Scientist: The target is the copper chaperone CopZ from Methanococcales: MEELKLKITGMSCQMCVKTIKNLLSELEGVINVDIDLEAGIGIITYDEKIVNEEEILKNEAFELYPAEKLAN

The starting nanobody, numbered sequentially along its chain, is: DVQLVESGGGLVQAGGSLRLSCAASGFTFSSYGMYWGRQAPGKGREWVSGIMPDGSNAAYASSVKGRFTISRDNAKNTLYLQMNNLKPEDTALYYCAKEGDAQTEEDYWGQGTQVTVSS

Colleague: All the structures and binding outcomes here are predicted, not measured.

Scientist: What does I51→Y + P53→L do in the binder's CDR2?

Colleague: The predicted effect is strongly negative. Originally, I51 just grazes target M15 and P53 grazes target C13; with the replacements, no reliable complex emerges. Larger side chains may not fit here, or losing proline may alter the loop. The starting design remains our template, the best so far.

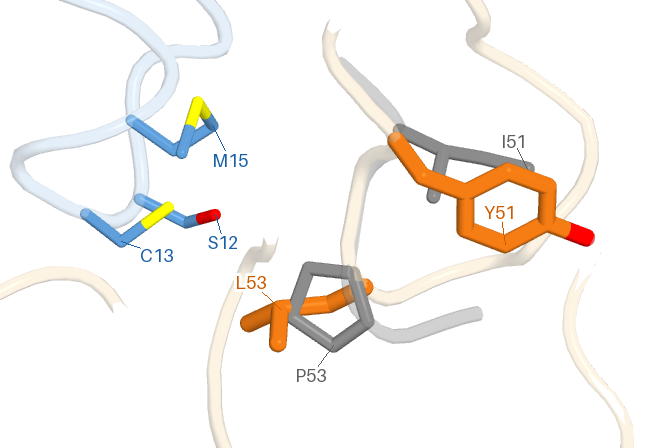
Binder I51→Y + P53→L near target S12, C13 and M15, with old side chains gray, new ones orange and target residues blue. These views use one predicted model apiece and draw its polar contacts as dashes; the discussion ignores those that don't recur across predictions.

Scientist: How about Y35→H + N57→I, in CDR1 and CDR2?

Colleague: That design is predicted to impair binding. In the template, Y35 rests against target K18, while N57 touches target L64 and hydrogen-bonds to its backbone. Isoleucine's side chain cannot make that bond, but the new complex is too uncertain to show what either replacement does.

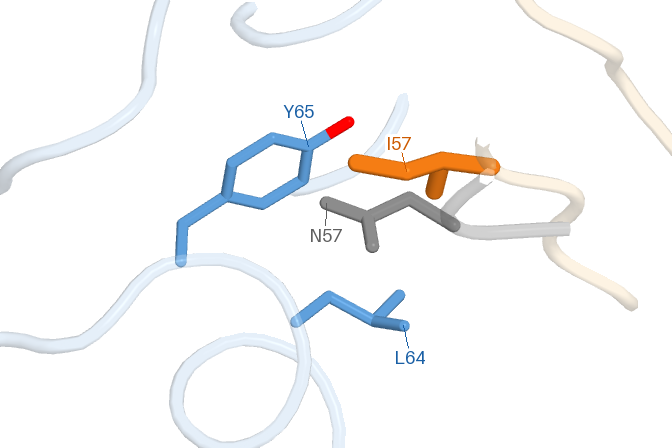
Binder N57→I beside target L64 and Y65.

Scientist: And M52→K alone, in CDR2?

Colleague: Here the predicted effect is positive. Like methionine, lysine lies against target M15, C16 and Y65, and it adds a hydrogen bond to the backbone of target G10. Its long carbon chain seems to preserve the packing while its amine supplies a donor. Binder P53 also gains packing against target C13, and binder E99 against target Q14. This becomes the template.

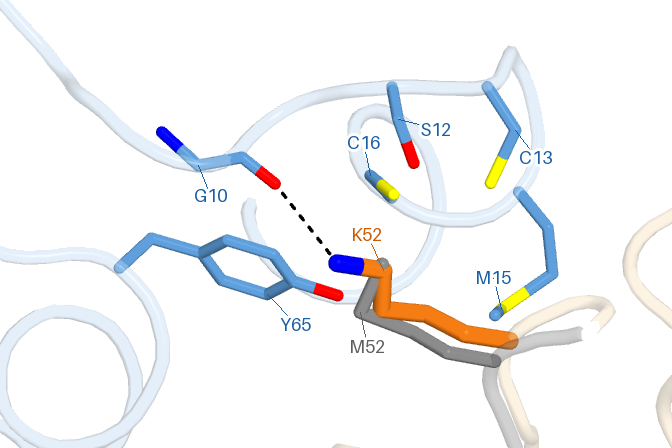
Binder M52→K among target G10, S12, C13, M15, C16 and Y65.

Scientist: What happens with N57→M + A102→D?

Colleague: It is predicted to impair binding greatly. M57 still touches target L64 but loses the hydrogen bond. In CDR3, where A102 only brushes target Q14, D102 bonds to it through its own backbone. That gain apparently cannot offset the losses, which include packing of binder K52 against target C16 and binder E99 against target M15.

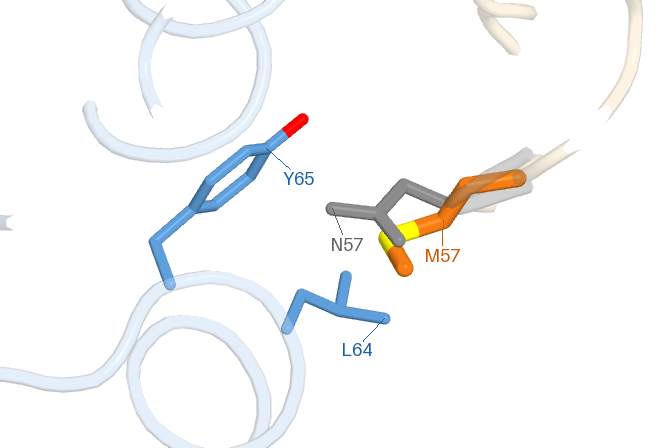
Binder N57→M next to target L64 and Y65.

Scientist: What about N57→F by itself?

Colleague: The predicted effect is sharply negative, with no dependable placement of the binder. The template's asparagine fits against target L64 and Y65 while bonding to the L64 backbone. A phenyl ring cannot supply that bond and may also be too bulky.

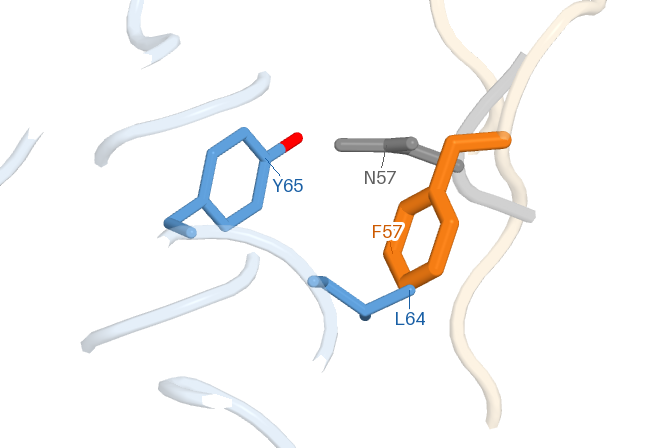
Binder N57→F overlaid on the template's pose, with target L64 and Y65.

Scientist: How does G50→L fare in CDR2?

Colleague: It is predicted to impair binding severely. G50 makes only glancing contact with target M15, and the leucine design has no trustworthy bound structure. I infer that there is little room for a large side chain here.

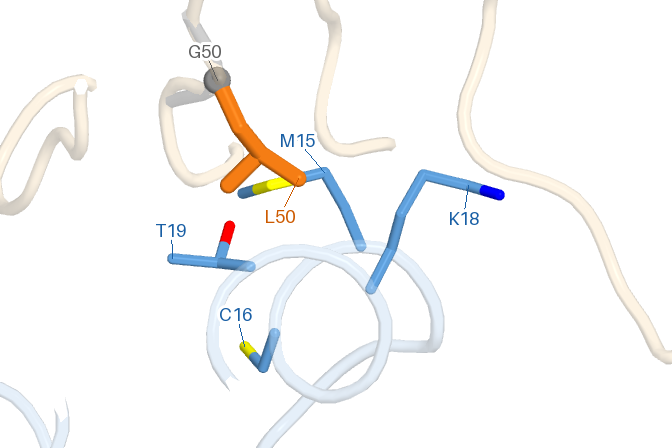
Binder G50→L overlaid on the template's pose, with target M15, C16, K18 and T19.

Scientist: And M34→I + K52→S?

Colleague: Strongly negative in its predicted effect, and the complex is uncertain. M34, in CDR1, hardly reaches target M15, whereas K52 spans target M15, C16 and Y65 and bonds to G10. Serine is probably too short to do the same, though the pair does not isolate that cause.

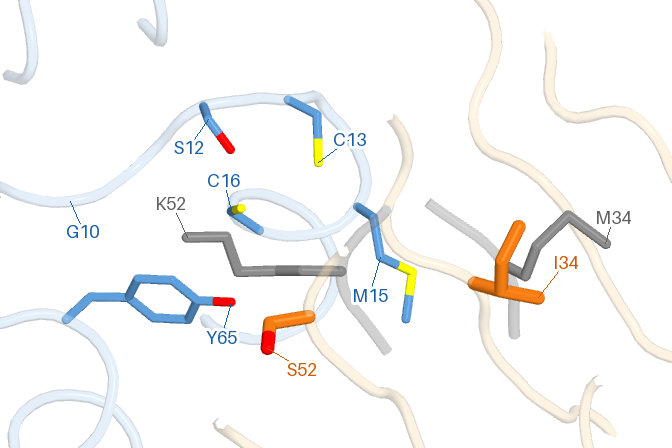
Binder M34→I + K52→S with target G10, S12, C13, M15, C16 and Y65.

Scientist: What does I51→M + K52→W give?

Colleague: A large negative predicted effect, without a reliable binding arrangement. I51 is marginal to target M15, but K52 is closely engaged. A broad, rigid tryptophan may be unable to follow lysine's path to target G10, although the neighbouring replacement could contribute.

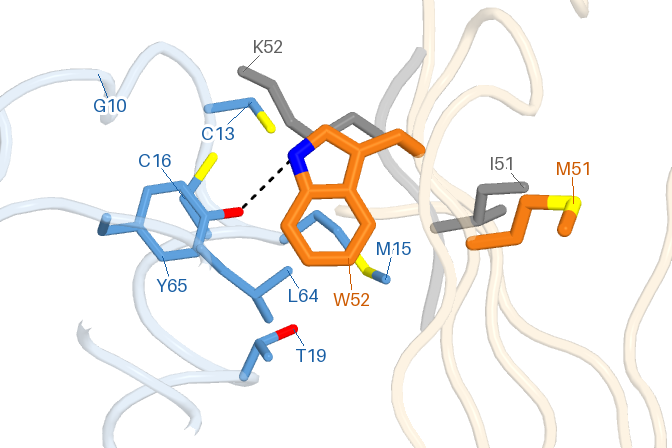
Binder I51→M + K52→W with target G10, C13, M15, C16, T19, L64 and Y65.

Scientist: How about Y35→Q + T104→N?

Colleague: This pair is predicted to improve binding. Q35 gives up tyrosine's contact with target K18 and finds no stable partner, and CDR3 position 104 has none before or after. However, binder D107, which forms a salt bridge with K18 in the starting design, now packs against it. Removing the ring might let that pair settle together, but the contacts do not clearly explain the gain. Both replacements enter the template.

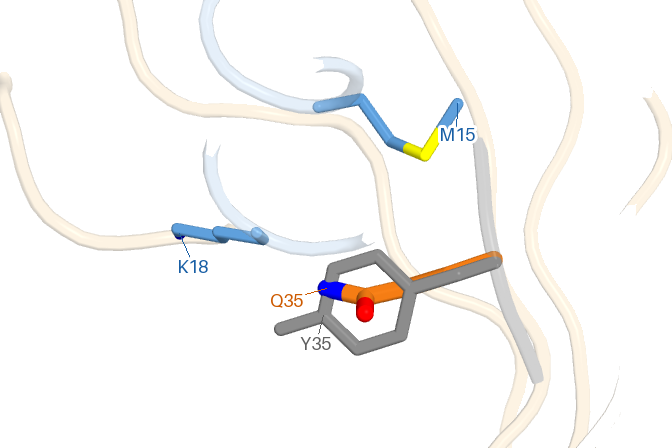
Binder Y35→Q near target M15 and K18.

Scientist: What follows from E99→F + G100→A in CDR3?

Colleague: The predicted effect is heavily negative. E99 lies against target C13, Q14 and M15 and hydrogen-bonds to the backbone of the latter two. F99 only packs against target M15 and K18, while A100 loses glycine's faint contact with Q14. Binder D107 also loses its packing against K18. Framework gains at target E26 and E60 do not compensate, suggesting that glutamate's backbone bonds matter.

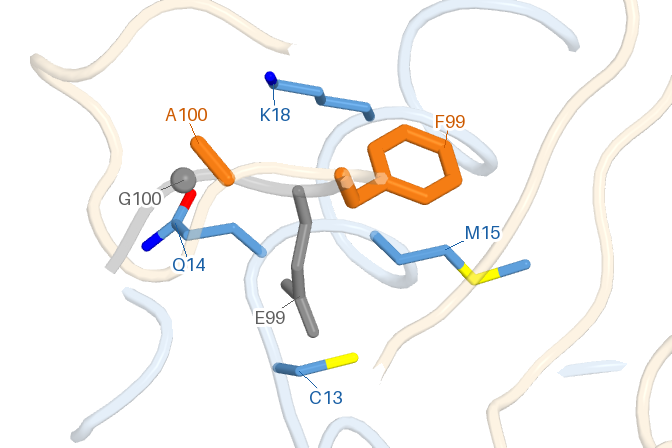
Binder E99→F + G100→A with target C13, Q14, M15 and K18.

Scientist: And N57→I on its own?

Colleague: It is predicted to impair binding substantially. Isoleucine keeps the packing against target L64 and Y65 but lacks the backbone bond. Elsewhere, binder S62 gains a hydrogen bond to target E26, and binder W47 loses contact with target T19. With local packing preserved, asparagine's polar amide looks like the important feature.

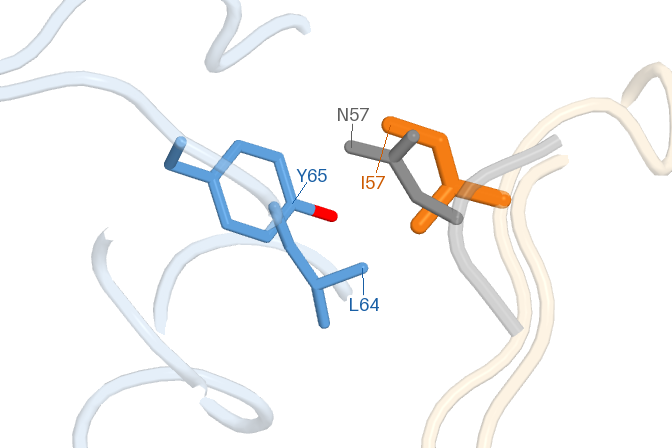
Binder N57→I alongside target L64 and Y65.

Scientist: What about G33→F + Q35→Y in CDR1?

Colleague: The predicted effect is strongly negative, and the binder cannot be placed reliably. In the template, G33 skims target M15 and Q35 has no lasting contact. Earlier templates accommodate Y35, so crowding by F33 is the likelier cause, though it is not isolated.

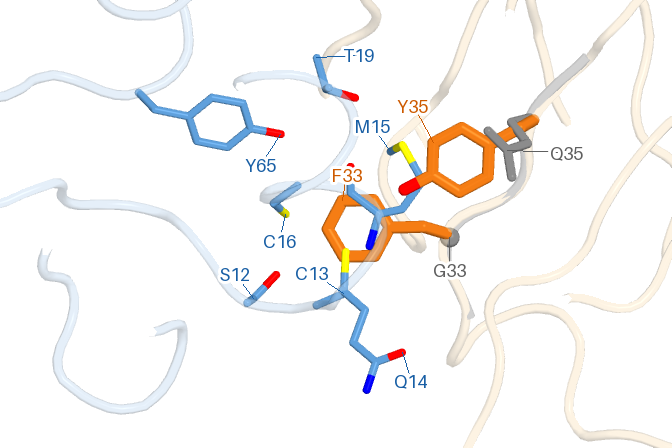
Binder G33→F + Q35→Y overlaid on the template's pose, with target S12, C13, Q14, M15, C16, T19 and Y65.

Scientist: How does G33→S + N57→L compare with the template?

Colleague: It is predicted to impair binding greatly, leaving no credible complex. Leucine cannot reproduce N57's bond to target L64, consistent with the other nonpolar replacements there. Whether serine also crowds target M15 remains unclear.

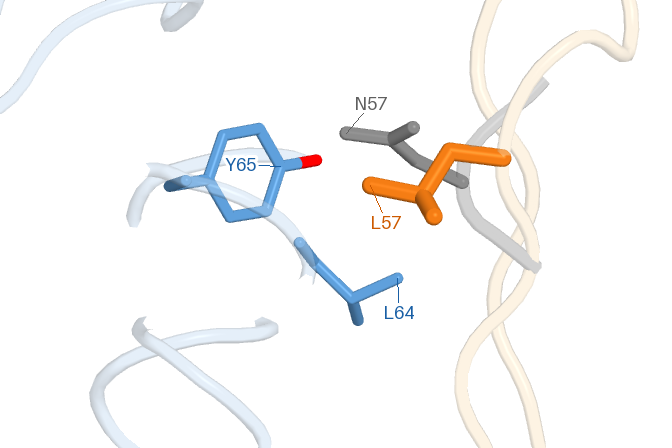
Binder N57→L overlaid on the template's pose, with target L64 and Y65.

Scientist: What does D101→T + A102→S do in CDR3?

Colleague: Its predicted effect is positive. Neither old residue contacts the target steadily in this template, and both new ones merely brush target Q14. The larger change is at binder Q103, which gains a hydrogen bond from its own backbone to Q14, plus bonds to the backbones of target I35 and L37. The two small polar residues may help the loop position Q103. Both are carried into the template.

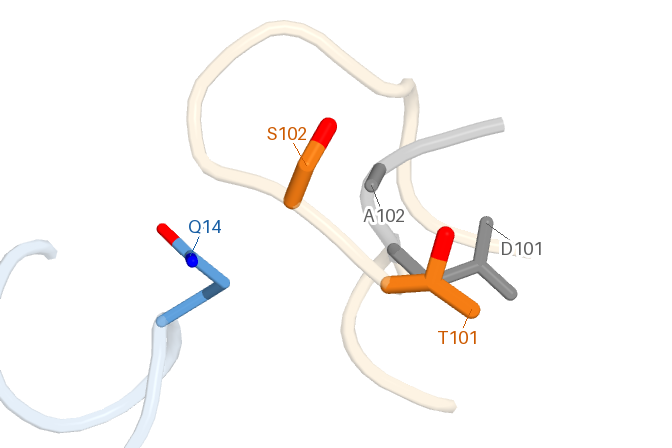
Binder D101→T + A102→S beside target Q14.

Scientist: And I51→L + G100→D?

Colleague: That combination is predicted to impair binding severely. Position 51 still grazes target M15, and position 100 still grazes target Q14. Yet binder K52 loses its packing against target Y65, binder E99 its bond to the M15 backbone, and binder Q103 its backbone bond to Q14. The replacements may shift the loops that hold those residues.

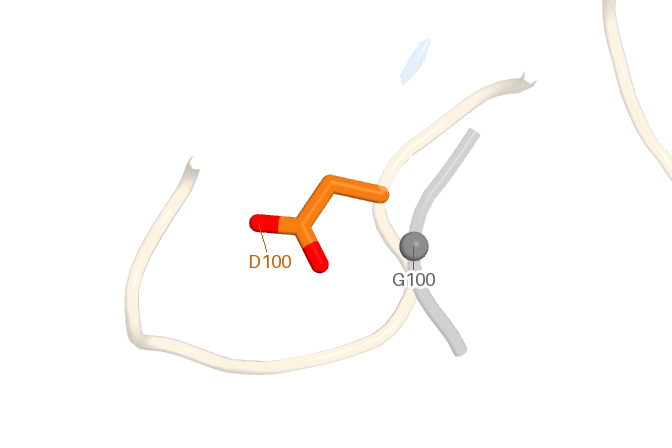
Binder G100→D, with no target residue near enough to draw.

Scientist: What happens with G33→L + T101→I?

Colleague: The predicted effect is very negative, with the bound arrangement unresolved. G33 and T101 only lightly touch target M15 and Q14, respectively. Every design that replaces G33 fares poorly, hinting at a need for glycine, but each carries another replacement too.

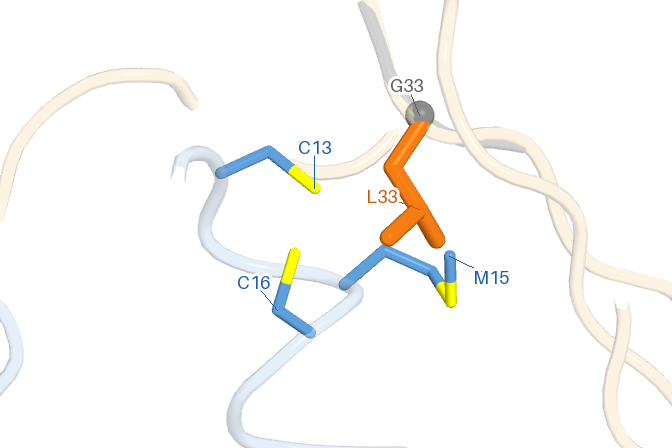
Binder G33→L overlaid on the template's pose, with target C13, M15 and C16.

Scientist: How about Q103→L?

Colleague: It is predicted to impair binding. Leucine still rests against target Q14, but the hydrogen bonds to Q14 and to the backbones of target I35 and L37 disappear. Similar bulk without the amide appears insufficient, so the template keeps glutamine.

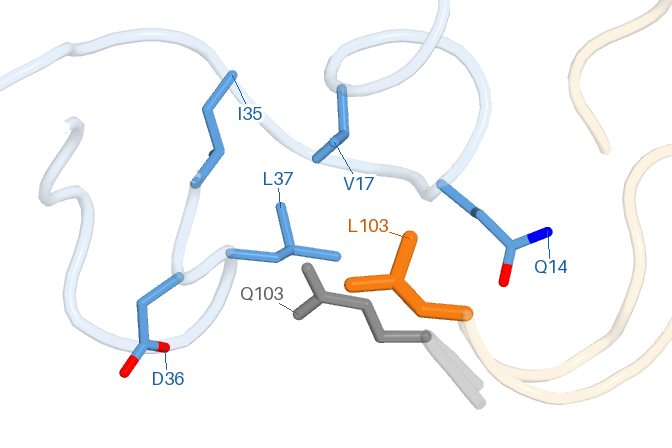
Binder Q103→L with target Q14, V17, I35, D36 and L37.

Scientist: Which design ranks highest overall?

Colleague: The one carrying Y35→Q + M52→K + D101→T + A102→S + T104→N, which is predicted to improve binding greatly over the start and has a confidently modelled interface. Its sequence is: DVQLVESGGGLVQAGGSLRLSCAASGFTFSSYGMQWGRQAPGKGREWVSGIKPDGSNAAYASSVKGRFTISRDNAKNTLYLQMNNLKPEDTALYYCAKEGTSQNEEDYWGQGTQVTVSS

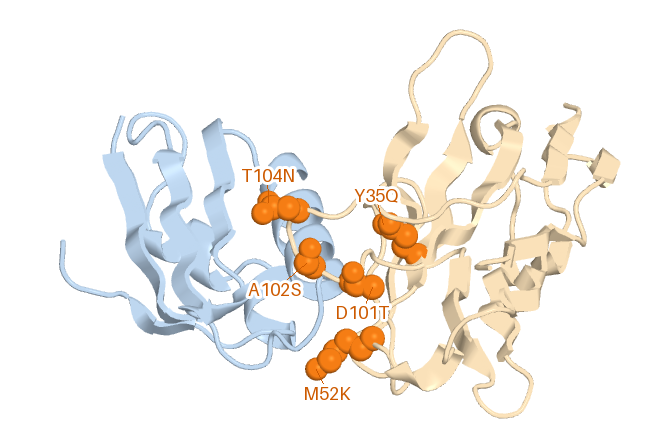
The whole final complex, with the target pale blue, the binder pale orange and side chains that differ from the start as orange spheres.

Scientist: What does this target want from a binder?

Colleague: The predictions favor polar side chains that pack against the target while hydrogen-bonding to its backbone. In the binder's CDR2, that means a long lysine at 52 reaching target G10 and an asparagine at 57 bonding to target L64. In CDR3, it means glutamate at 99 for target Q14 and M15, and glutamine at 103 for target I35 and L37, perhaps helped by small polar residues at binder positions 101 and 102.

Around these, the binder's aromatic W47 covers target T19, N22 and L23, its P53 meets target C13, and its S62 bonds to target E26. Binder K65 and D107 form salt bridges with target E60 and K18, respectively.

The predictions disfavor trading the backbone-bonding residues for hydrophobic ones, or adding bulk at binder G50. Less certainly, since the evidence comes from paired replacements, they also favor leaving binder G33, I51 and G100 alone, even though these scarcely touch the target.